Biochemist: The target is a stress-response A/B barrel domain-containing protein from Actinomycetes, possibly just one domain of it. The site is largely helical, with adjoining loops, and the binder is an antibody Fv.

Target: MTVHMGMLTLVETSTLADRESIRDGLEALVGVVPGLEKADVHFDLGLKDGNAALVFAMTFDSEESWRGYGAHPAHVAVIQERIAPVLASKSFVQIDGPLA

Starting design: VH: DVQLQESGPSLVKPSQTLSLTCSVTGDSVSSNLWSWIRKFPGNRLEYMGYVFGEDIANYNPSLKSRISITRDTSKNQYYLDLNSVTTEDTATYYCANNPPEYWGQGTLVTVSA VL: DIVLTQSPATLSVTPGNSVSLSCRASQSVGDLLHWYQQKSHESPRLLIKYASRRVSGIPSRFRGRGRGTRFRLSINSVETEDFGMYFCQQIGGPSITFGGGTKLEIK

Structure prediction before any mutation:
Amino acid sequence: MTVHMGMLTLVETSTLADRESIRDGLEALVGVVPGLEKADVHFDLGLKDGNAALVFAMTFDSEESWRGYGAHPAHVAVIQERIAPVLASKSFVQIDGPLA
Amino acid sequence: DVQLQESGPSLVKPSQTLSLTCSVTGDSVSSNLWSWIRKFPGNRLEYMGYVFGEDIANYNPSLKSRISITRDTSKNQYYLDLNSVTTEDTATYYCANNPPEYWGQGTLVTVSA
Amino acid sequence: DIVLTQSPATLSVTPGNSVSLSCRASQSVGDLLHWYQQKSHESPRLLIKYASRRVSGIPSRFRGRGRGTRFRLSINSVETEDFGMYFCQQIGGPSITFGGGTKLEIK
């Protein structure tokens, strides 16, 4: 299993609705993107200034499935329509799963 | 509003490379999804491919060995190169954004000896 | 590739009547399906995004529905400006594809 994990920092003008739109878009990719088994998306609690706005963990059955996800039109649509308009910065990692 | 306009030759000989330019105003070619679509005689549409962001490209598998979509951000243009054309590549070619919402006018390209 | 089959290929209708156009996907695409209209000598026009979300400026007589493999575009009380080609497009597969189109023509 391969987990693609990321933290997204959003622009200061972003809203709760923007974070919800990103979560809904990422979760909806399960059952659409081949080999994507799970999408875990959680919002930051706001306990410290400067935190990312949300974290996601996308769990794939294989590294090959993760490679196909990168250019998949459904994923690209989530990026272009929901993430890019409000994105300030991002950080990603791919690790062995599951996360437990 | 976003505007797109295709330019390039209207006649290409078999085995040559079809090269088209899309000029974009109202948005940056560096920041969104930019695509090429063609319509064959008989009203069949084919999605040829797109470029997105810094380094993502997605090409129709039937064209993958012949197609290249590239960008020039300084001119705010993006390009279609389709190698080794045949008469079956005769079509009206459109450039478009995502999903697409804005389309160019379309340019008829005839492949004929 | 996900094949989109549109039916019927041609639909003849008298203005004022209502019609329903079908698009069937060879695999589930969720709601990741769009509808376009193309009139003679024009570029395609996006009508419906994500199966059911009408684009701003599109008349309310156009309605989309469906999920998975079966989708429909309904046009209530067809007007003369509605005649032309209609295409569905999916973005749920690894490659984007269009359906073969339905020609809506005057009866």

Structural biologist: Every structure and binding change here comes from computation, not from laboratory measurement. Numbering runs sequentially along each chain. Antibody residues are called heavy or light, and all others belong to the target.

Biochemist: Heavy Asn58 hydrogen-bonds to the Ala71 backbone, and light Ser95 grazes Pro73. Would you expect heavy N58V + light S95F to help engagement?

Structural biologist: No, it should hinder it badly. No reliable pose emerges. Valine's side chain cannot hydrogen-bond, though the bulky phenylalanine could equally be responsible.

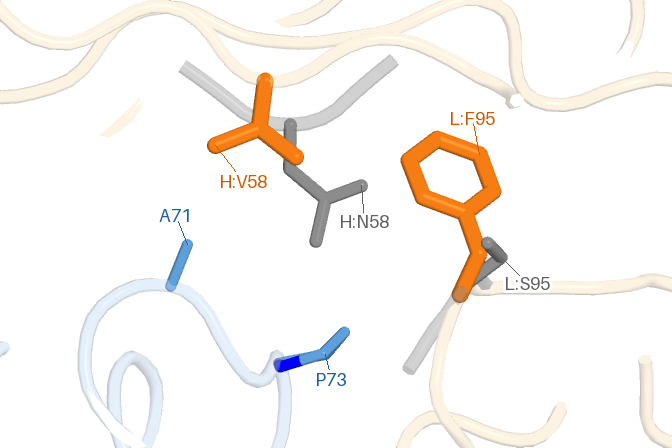
Heavy N58V + light S95F overlaid on the earlier pose near Ala71 and Pro73, with old side chains gray, new ones orange and target residues blue. Dashes in these pictures mark polar contacts in a single prediction; the discussion ignores those that don't recur across predictions.

Biochemist: Heavy Tyr50 bonds to the Ala71 backbone and rests on Val76. Explain what heavy Y50H + light S95A does.

Structural biologist: It sharply impairs predicted binding, leaving the placement uncertain. Histidine may be too short to reach both partners.

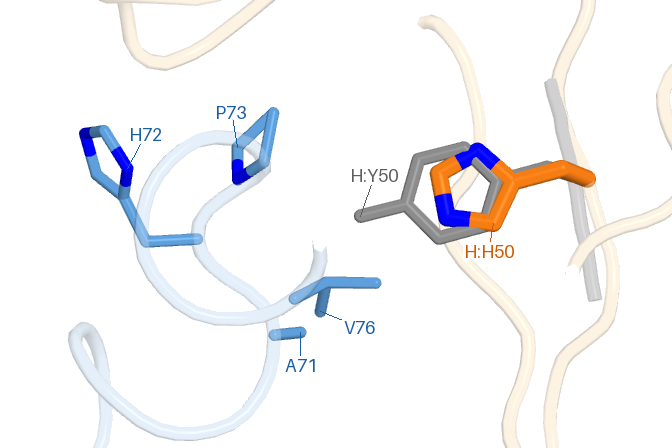
Heavy Y50H overlaid on the earlier pose near Ala71 and Val76.

Biochemist: Light Leu32 touches Val32, and light Gly93 skims His72 and Pro73. Report the expected outcome of heavy Y50M + light L32Y + light G93H.

Structural biologist: Likely far worse than the running best. Without a dependable pose, I cannot separate losing the heavy-chain ring from adding light-chain bulk.

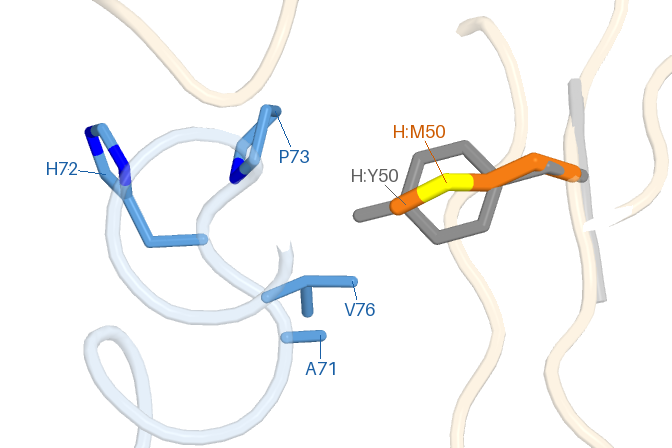
Heavy Y50M overlaid on the earlier pose near Ala71, Pro73 and Val76.

Biochemist: Light Gly92 just reaches Val32 and His72. Should light L32V + G92R help?

Structural biologist: No, engagement should suffer greatly. The complex is not confidently placed. Arginine may not fit where glycine sits, and valine has less reach than leucine.

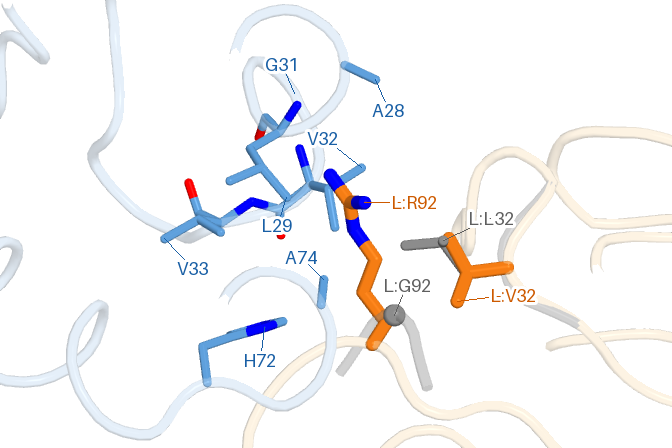
Light L32V + G92R overlaid on the earlier pose near Val32 and His72.

Biochemist: Heavy Phe52 lies against Val76, Ile79 and Gln80. What does heavy F52R + light L32V do?

Structural biologist: It severely weakens modelled binding. No pose is trustworthy, so I can only suspect that arginine suits this mostly nonpolar patch poorly, or that the shorter valine matters.

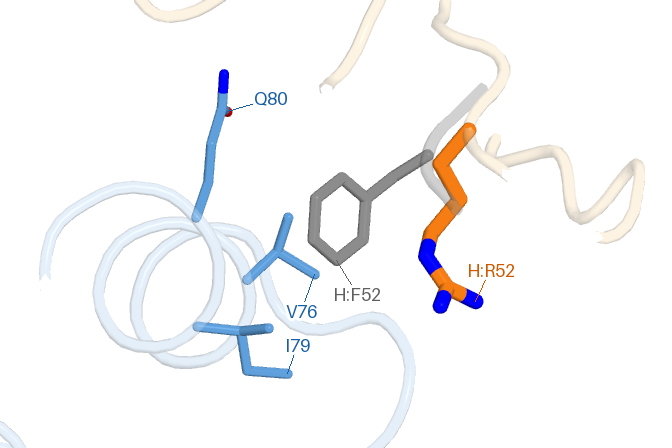
Heavy F52R overlaid on the earlier pose near Val76, Ile79 and Gln80.

Biochemist: Heavy Leu33 brushes Val76 and Gln80, while light Tyr50 contacts and hydrogen-bonds to Glu81. What is expected of heavy L33T + light Y50W + light G92D?

Structural biologist: Likely a large loss, with no settled pose. A hydroxyl by Glu81 disappears and another charge replaces light Gly92, but the cause is unresolved.

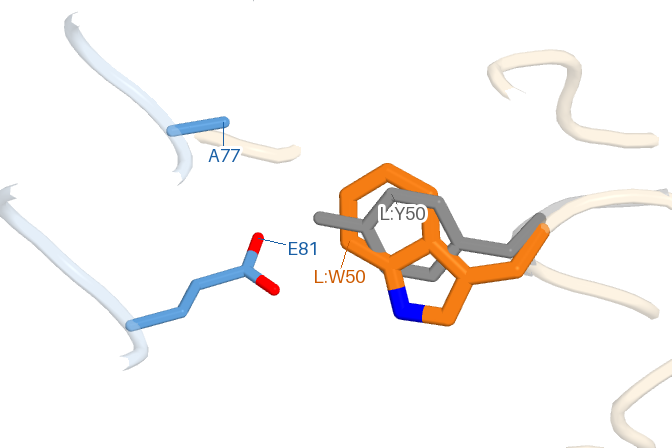
Light Y50W overlaid on the earlier pose near Ala77 and Glu81.

Biochemist: Would heavy Y50H + F52L, changing both rings on Val76, help?

Structural biologist: No, it should hinder engagement considerably. The placement is unreliable, perhaps because two smaller residues cover that helix poorly.

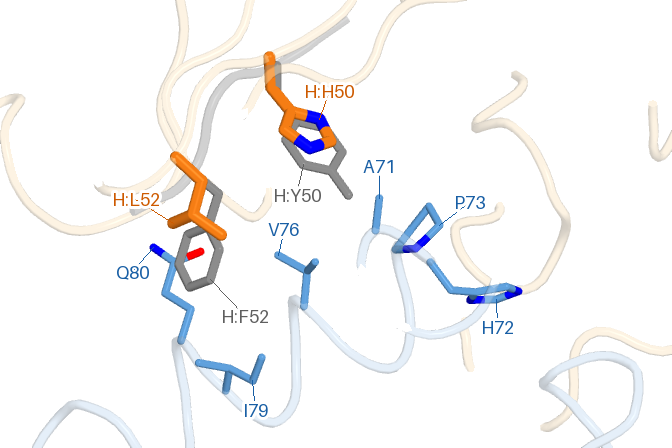
Heavy Y50H + F52L overlaid on the earlier pose near Ala71, Val76 and Ile79.

Biochemist: Light Ile91 makes a backbone-to-backbone hydrogen bond with Ala74, and light Leu32 meets Val32. Explain the effect of light L32F + I91L.

Structural biologist: It enhances predicted binding and becomes the running best. The phenylalanine spans Ala28, Leu29, Val32 and Ala74, while the leucine keeps the backbone bond and adds Pro73. Both plausibly bury more nonpolar surface.

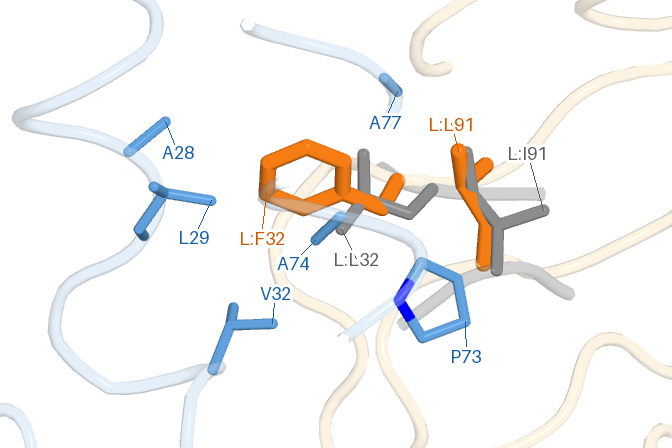
Light L32F + I91L with Ala28, Leu29, Val32, Pro73 and Ala74.

Biochemist: Report the expectation for heavy Y50L + F52Y, at the two Val76 contacts.

Structural biologist: Likely much impaired. The leucine finds no stable partner. The new tyrosine bonds to the Gly70 backbone and touches Ala71 and Val76, but leaves Ile79 and Gln80. One relocated ring apparently cannot replace two.

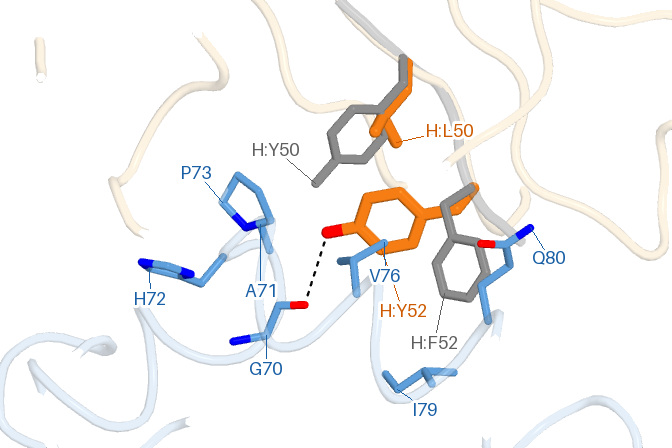
Heavy Y50L + F52Y with Gly70, Ala71, Val76, Ile79 and Gln80.

Biochemist: Heavy Asn98 now hydrogen-bonds to Gln80 and Glu81. Light Leu91 holds Pro73 and Ala74, and the light Gly92 backbone bonds to His72. Should heavy N98S + light L91Y + light G92S help?

Structural biologist: No, it should hurt greatly. No credible pose remains. Serine may fall short of asparagine's partners, or the larger light-chain residues may crowd the helix.

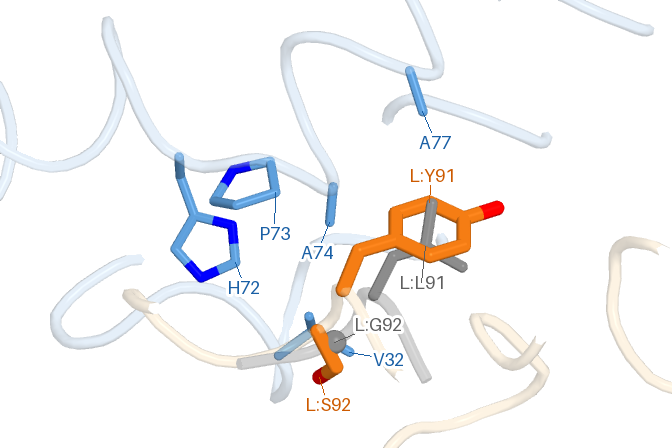
Light L91Y + G92S overlaid on the earlier pose near His72, Pro73 and Ala74.

Biochemist: Light Phe32 covers the patch around Leu29, and light Ile96 touches Pro73. What does light F32Y + I96M do?

Structural biologist: It impairs predicted binding. Methionine retains Pro73, but tyrosine keeps only Val32 and Ala74, losing Ala28 and Leu29. Its hydroxyl may be unwelcome on that greasy surface.

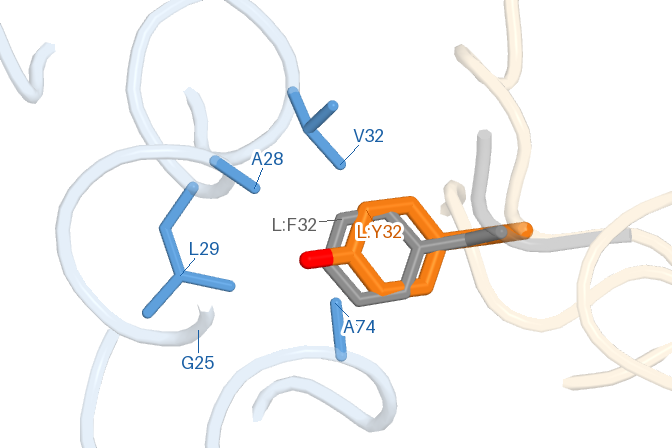
Light F32Y with Ala28, Leu29, Val32 and Ala74.

Biochemist: Heavy Phe52 covers Val76, Ile79 and Gln80, and light Tyr50 bonds to Glu81. What is expected of heavy F52E + light Y50F?

Structural biologist: Likely comparable, so the running best stays. The glutamate has no lasting contact, and heavy Tyr50 lets go of Ala71 and Val76. However, light Phe50 lies against Ala77, Glu81 and Arg82, and light Asp31 forms a salt bridge with Arg82. Those gains may offset the losses.

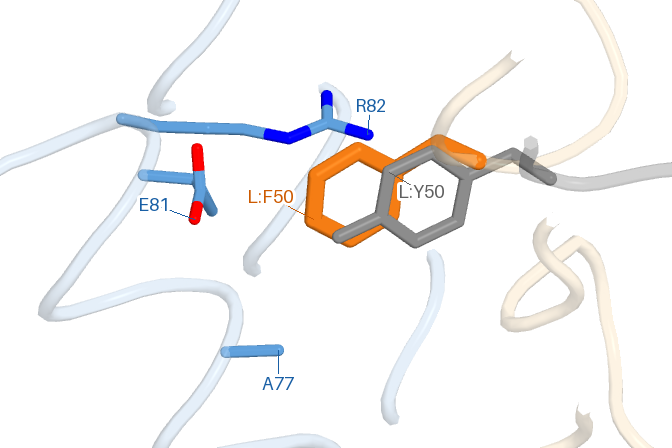
Light Y50F with Ala77, Glu81 and Arg82.

Biochemist: Heavy Asn32 hydrogen-bonds to Gln80, heavy Pro99 grazes Glu81, and light Asp31 has no consistent partner. Would you expect heavy N32G + heavy P99F + light D31F to help?

Structural biologist: Yes, it should help, and this becomes the running best. Heavy Phe99 settles on Val76 and Ala77, and light Phe31 on Ala28. Small alanines leave room for rings, and that packing may outweigh the hydrogen bonds lost from heavy positions 32 and 98.

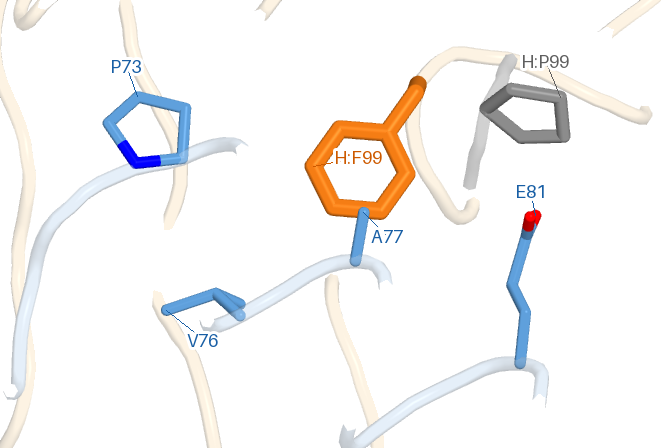
Heavy P99F with Val76, Ala77 and Glu81.

Biochemist: Light Gly30 skims Val32, and light Pro94 skims His72 and Pro73. Explain what light G30T + P94N does.

Structural biologist: It enhances modelled binding, and we carry it forward. Threonine hydrogen-bonds to the Ala28 backbone and nestles against Ala28 and Val32, suiting its part-polar, part-nonpolar character. The asparagine stays marginal, so threonine is the likelier contributor, though not tested alone. Heavy Tyr50 loses its Ala71 bond, which appears dispensable.

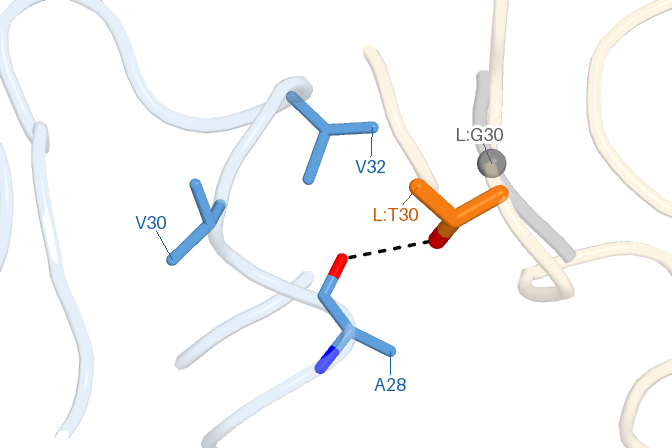
Light G30T with Ala28, Val30 and Val32.

Biochemist: Heavy Phe99 now touches Val76, Ala77 and Glu81, while light Asn94 is peripheral. Report the expectation for heavy F99I + light N94P.

Structural biologist: Likely impaired. Isoleucine keeps Ala77 and Glu81 but misses Val76, and neighbouring residues lose hold of Gln80, although bonds to Ala71 return. The ring's reach probably matters, but the restored proline could contribute.

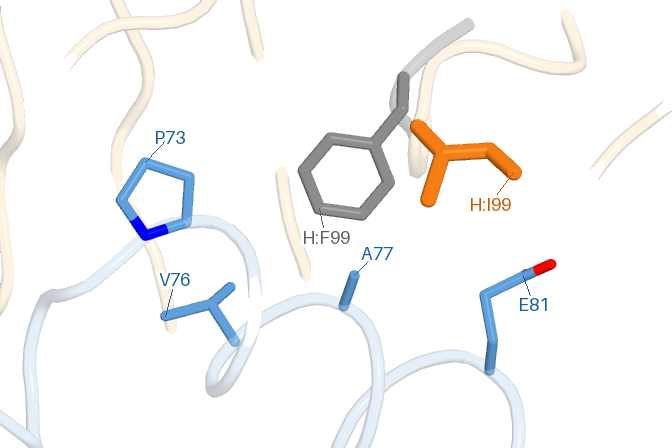
Heavy F99I with Val76, Ala77 and Glu81.

Biochemist: Heavy Tyr50 rests on Val76, and light Ile96 on Pro73. Should heavy Y50S + light I96W help?

Structural biologist: No, it should hinder engagement severely. Tryptophan still meets Pro73, but serine makes no stable contact, and heavy Phe52 shifts from Ile79 and Gln80 to Ala71. Redistributing the bulk seems to displace the heavy chain.

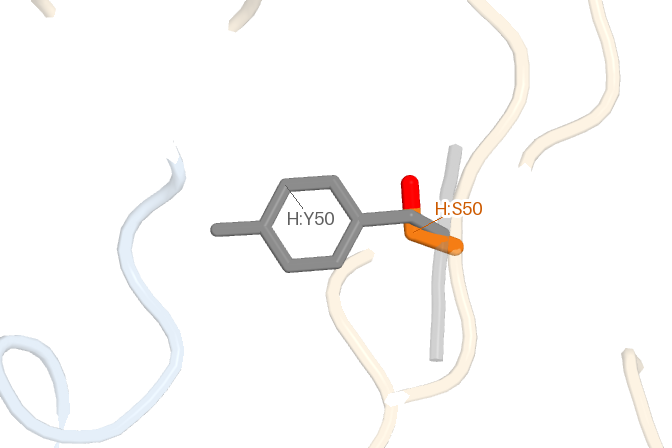
Heavy Y50S, with the old binder overlaid on the new pose and no target residue near enough to draw.

Biochemist: Heavy Leu33 contacts Gln80, heavy Asn58 grazes Pro73, and light Phe31 now spans Asp24, Gly25, Ala28 and Arg82. What does heavy L33F + heavy N58K + light F31I do?

Structural biologist: It greatly impairs predicted binding. The isoleucine retains only Ala28, and the lysine contributes little. Heavy Phe33 moves onto Val76 as heavy Tyr50 leaves it. Lost coverage and competition between rings are both plausible causes.

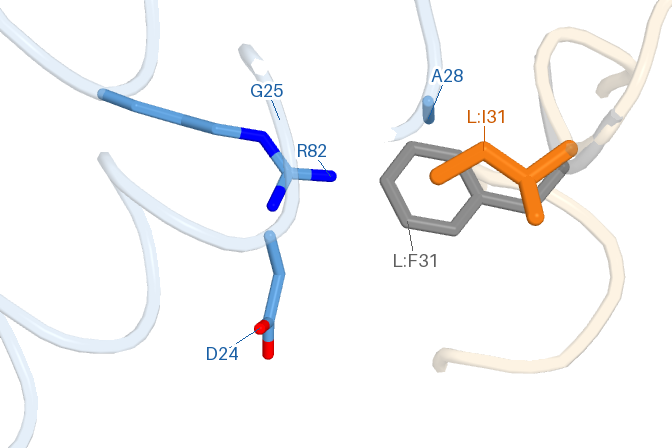
Light F31I with Asp24, Gly25, Ala28 and Arg82.

Biochemist: Heavy Phe52 holds Val76, Ile79 and Gln80, and light Phe32 now also reaches Val78. What is expected of heavy F52V + light F32W?

Structural biologist: Likely much impaired. Tryptophan keeps phenylalanine's partners and adds a bond to the Ala28 backbone. Valine loses Ile79, while heavy Asn98 loses its Gln80 bond and heavy Phe99 leaves Glu81. The contacts do not fully explain so large a drop, especially as the variant with glutamate at heavy 52 holds level.

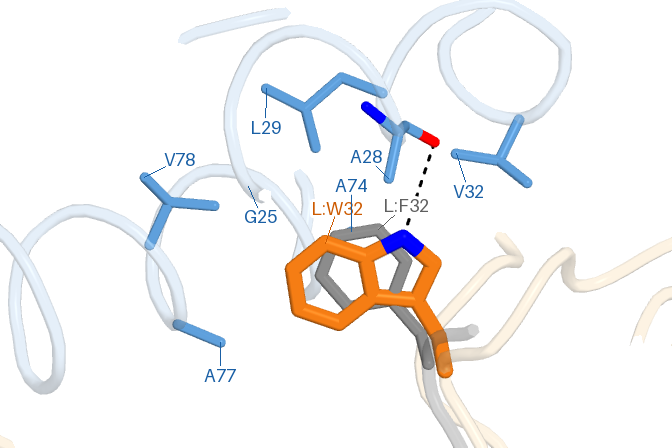
Light F32W with Ala28, Leu29, Val32, Ala74 and Val78.

Biochemist: Which design is best overall?

Structural biologist: The one carrying heavy N32G + P99F and light G30T + D31F + L32F + I91L + P94N. Its predicted binding is far better than the start's, with a confidently modelled interface.

Final design: VH: DVQLQESGPSLVKPSQTLSLTCSVTGDSVSSGLWSWIRKFPGNRLEYMGYVFGEDIANYNPSLKSRISITRDTSKNQYYLDLNSVTTEDTATYYCANNFPEYWGQGTLVTVSA VL: DIVLTQSPATLSVTPGNSVSLSCRASQSVTFFLHWYQQKSHESPRLLIKYASRRVSGIPSRFRGRGRGTRFRLSINSVETEDFGMYFCQQLGGNSITFGGGTKLEIK

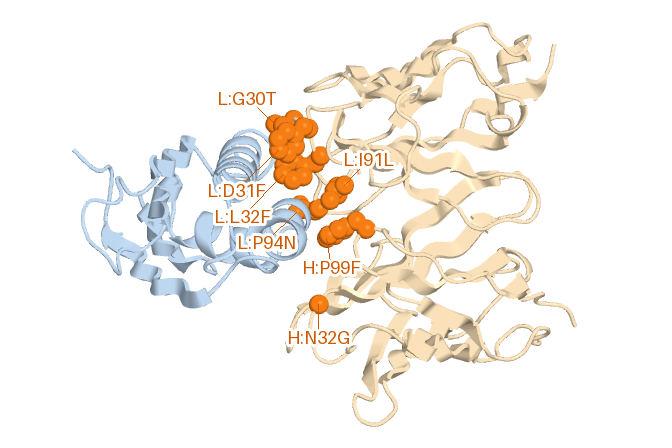
The whole final complex, with the target pale blue, the binder pale orange and side chains that differ from the start as orange spheres.

Biochemist: So what does this target want?

Structural biologist: The predictions favor broad nonpolar coverage of its helices: phenylalanine at light 31 over Gly25 and Ala28, at light 32 against Leu29, Val32 and Ala74, and at heavy 99 on Val76 and Ala77. Heavy Tyr50 and Phe52 flank Val76, while aliphatic light Leu91 and Ile96 sit by Ala74 and Pro73. Polar partners complete the interface: light Thr30 for the Ala28 backbone, heavy Asn98 for Gln80, and light Lys49 and Tyr50 for Glu81.

They argue against replacing heavy Tyr50 or light Gly92, trading those phenylalanines for smaller aliphatic residues, or putting tyrosine at light 32. Every variant combines substitutions, so each preference remains an inference.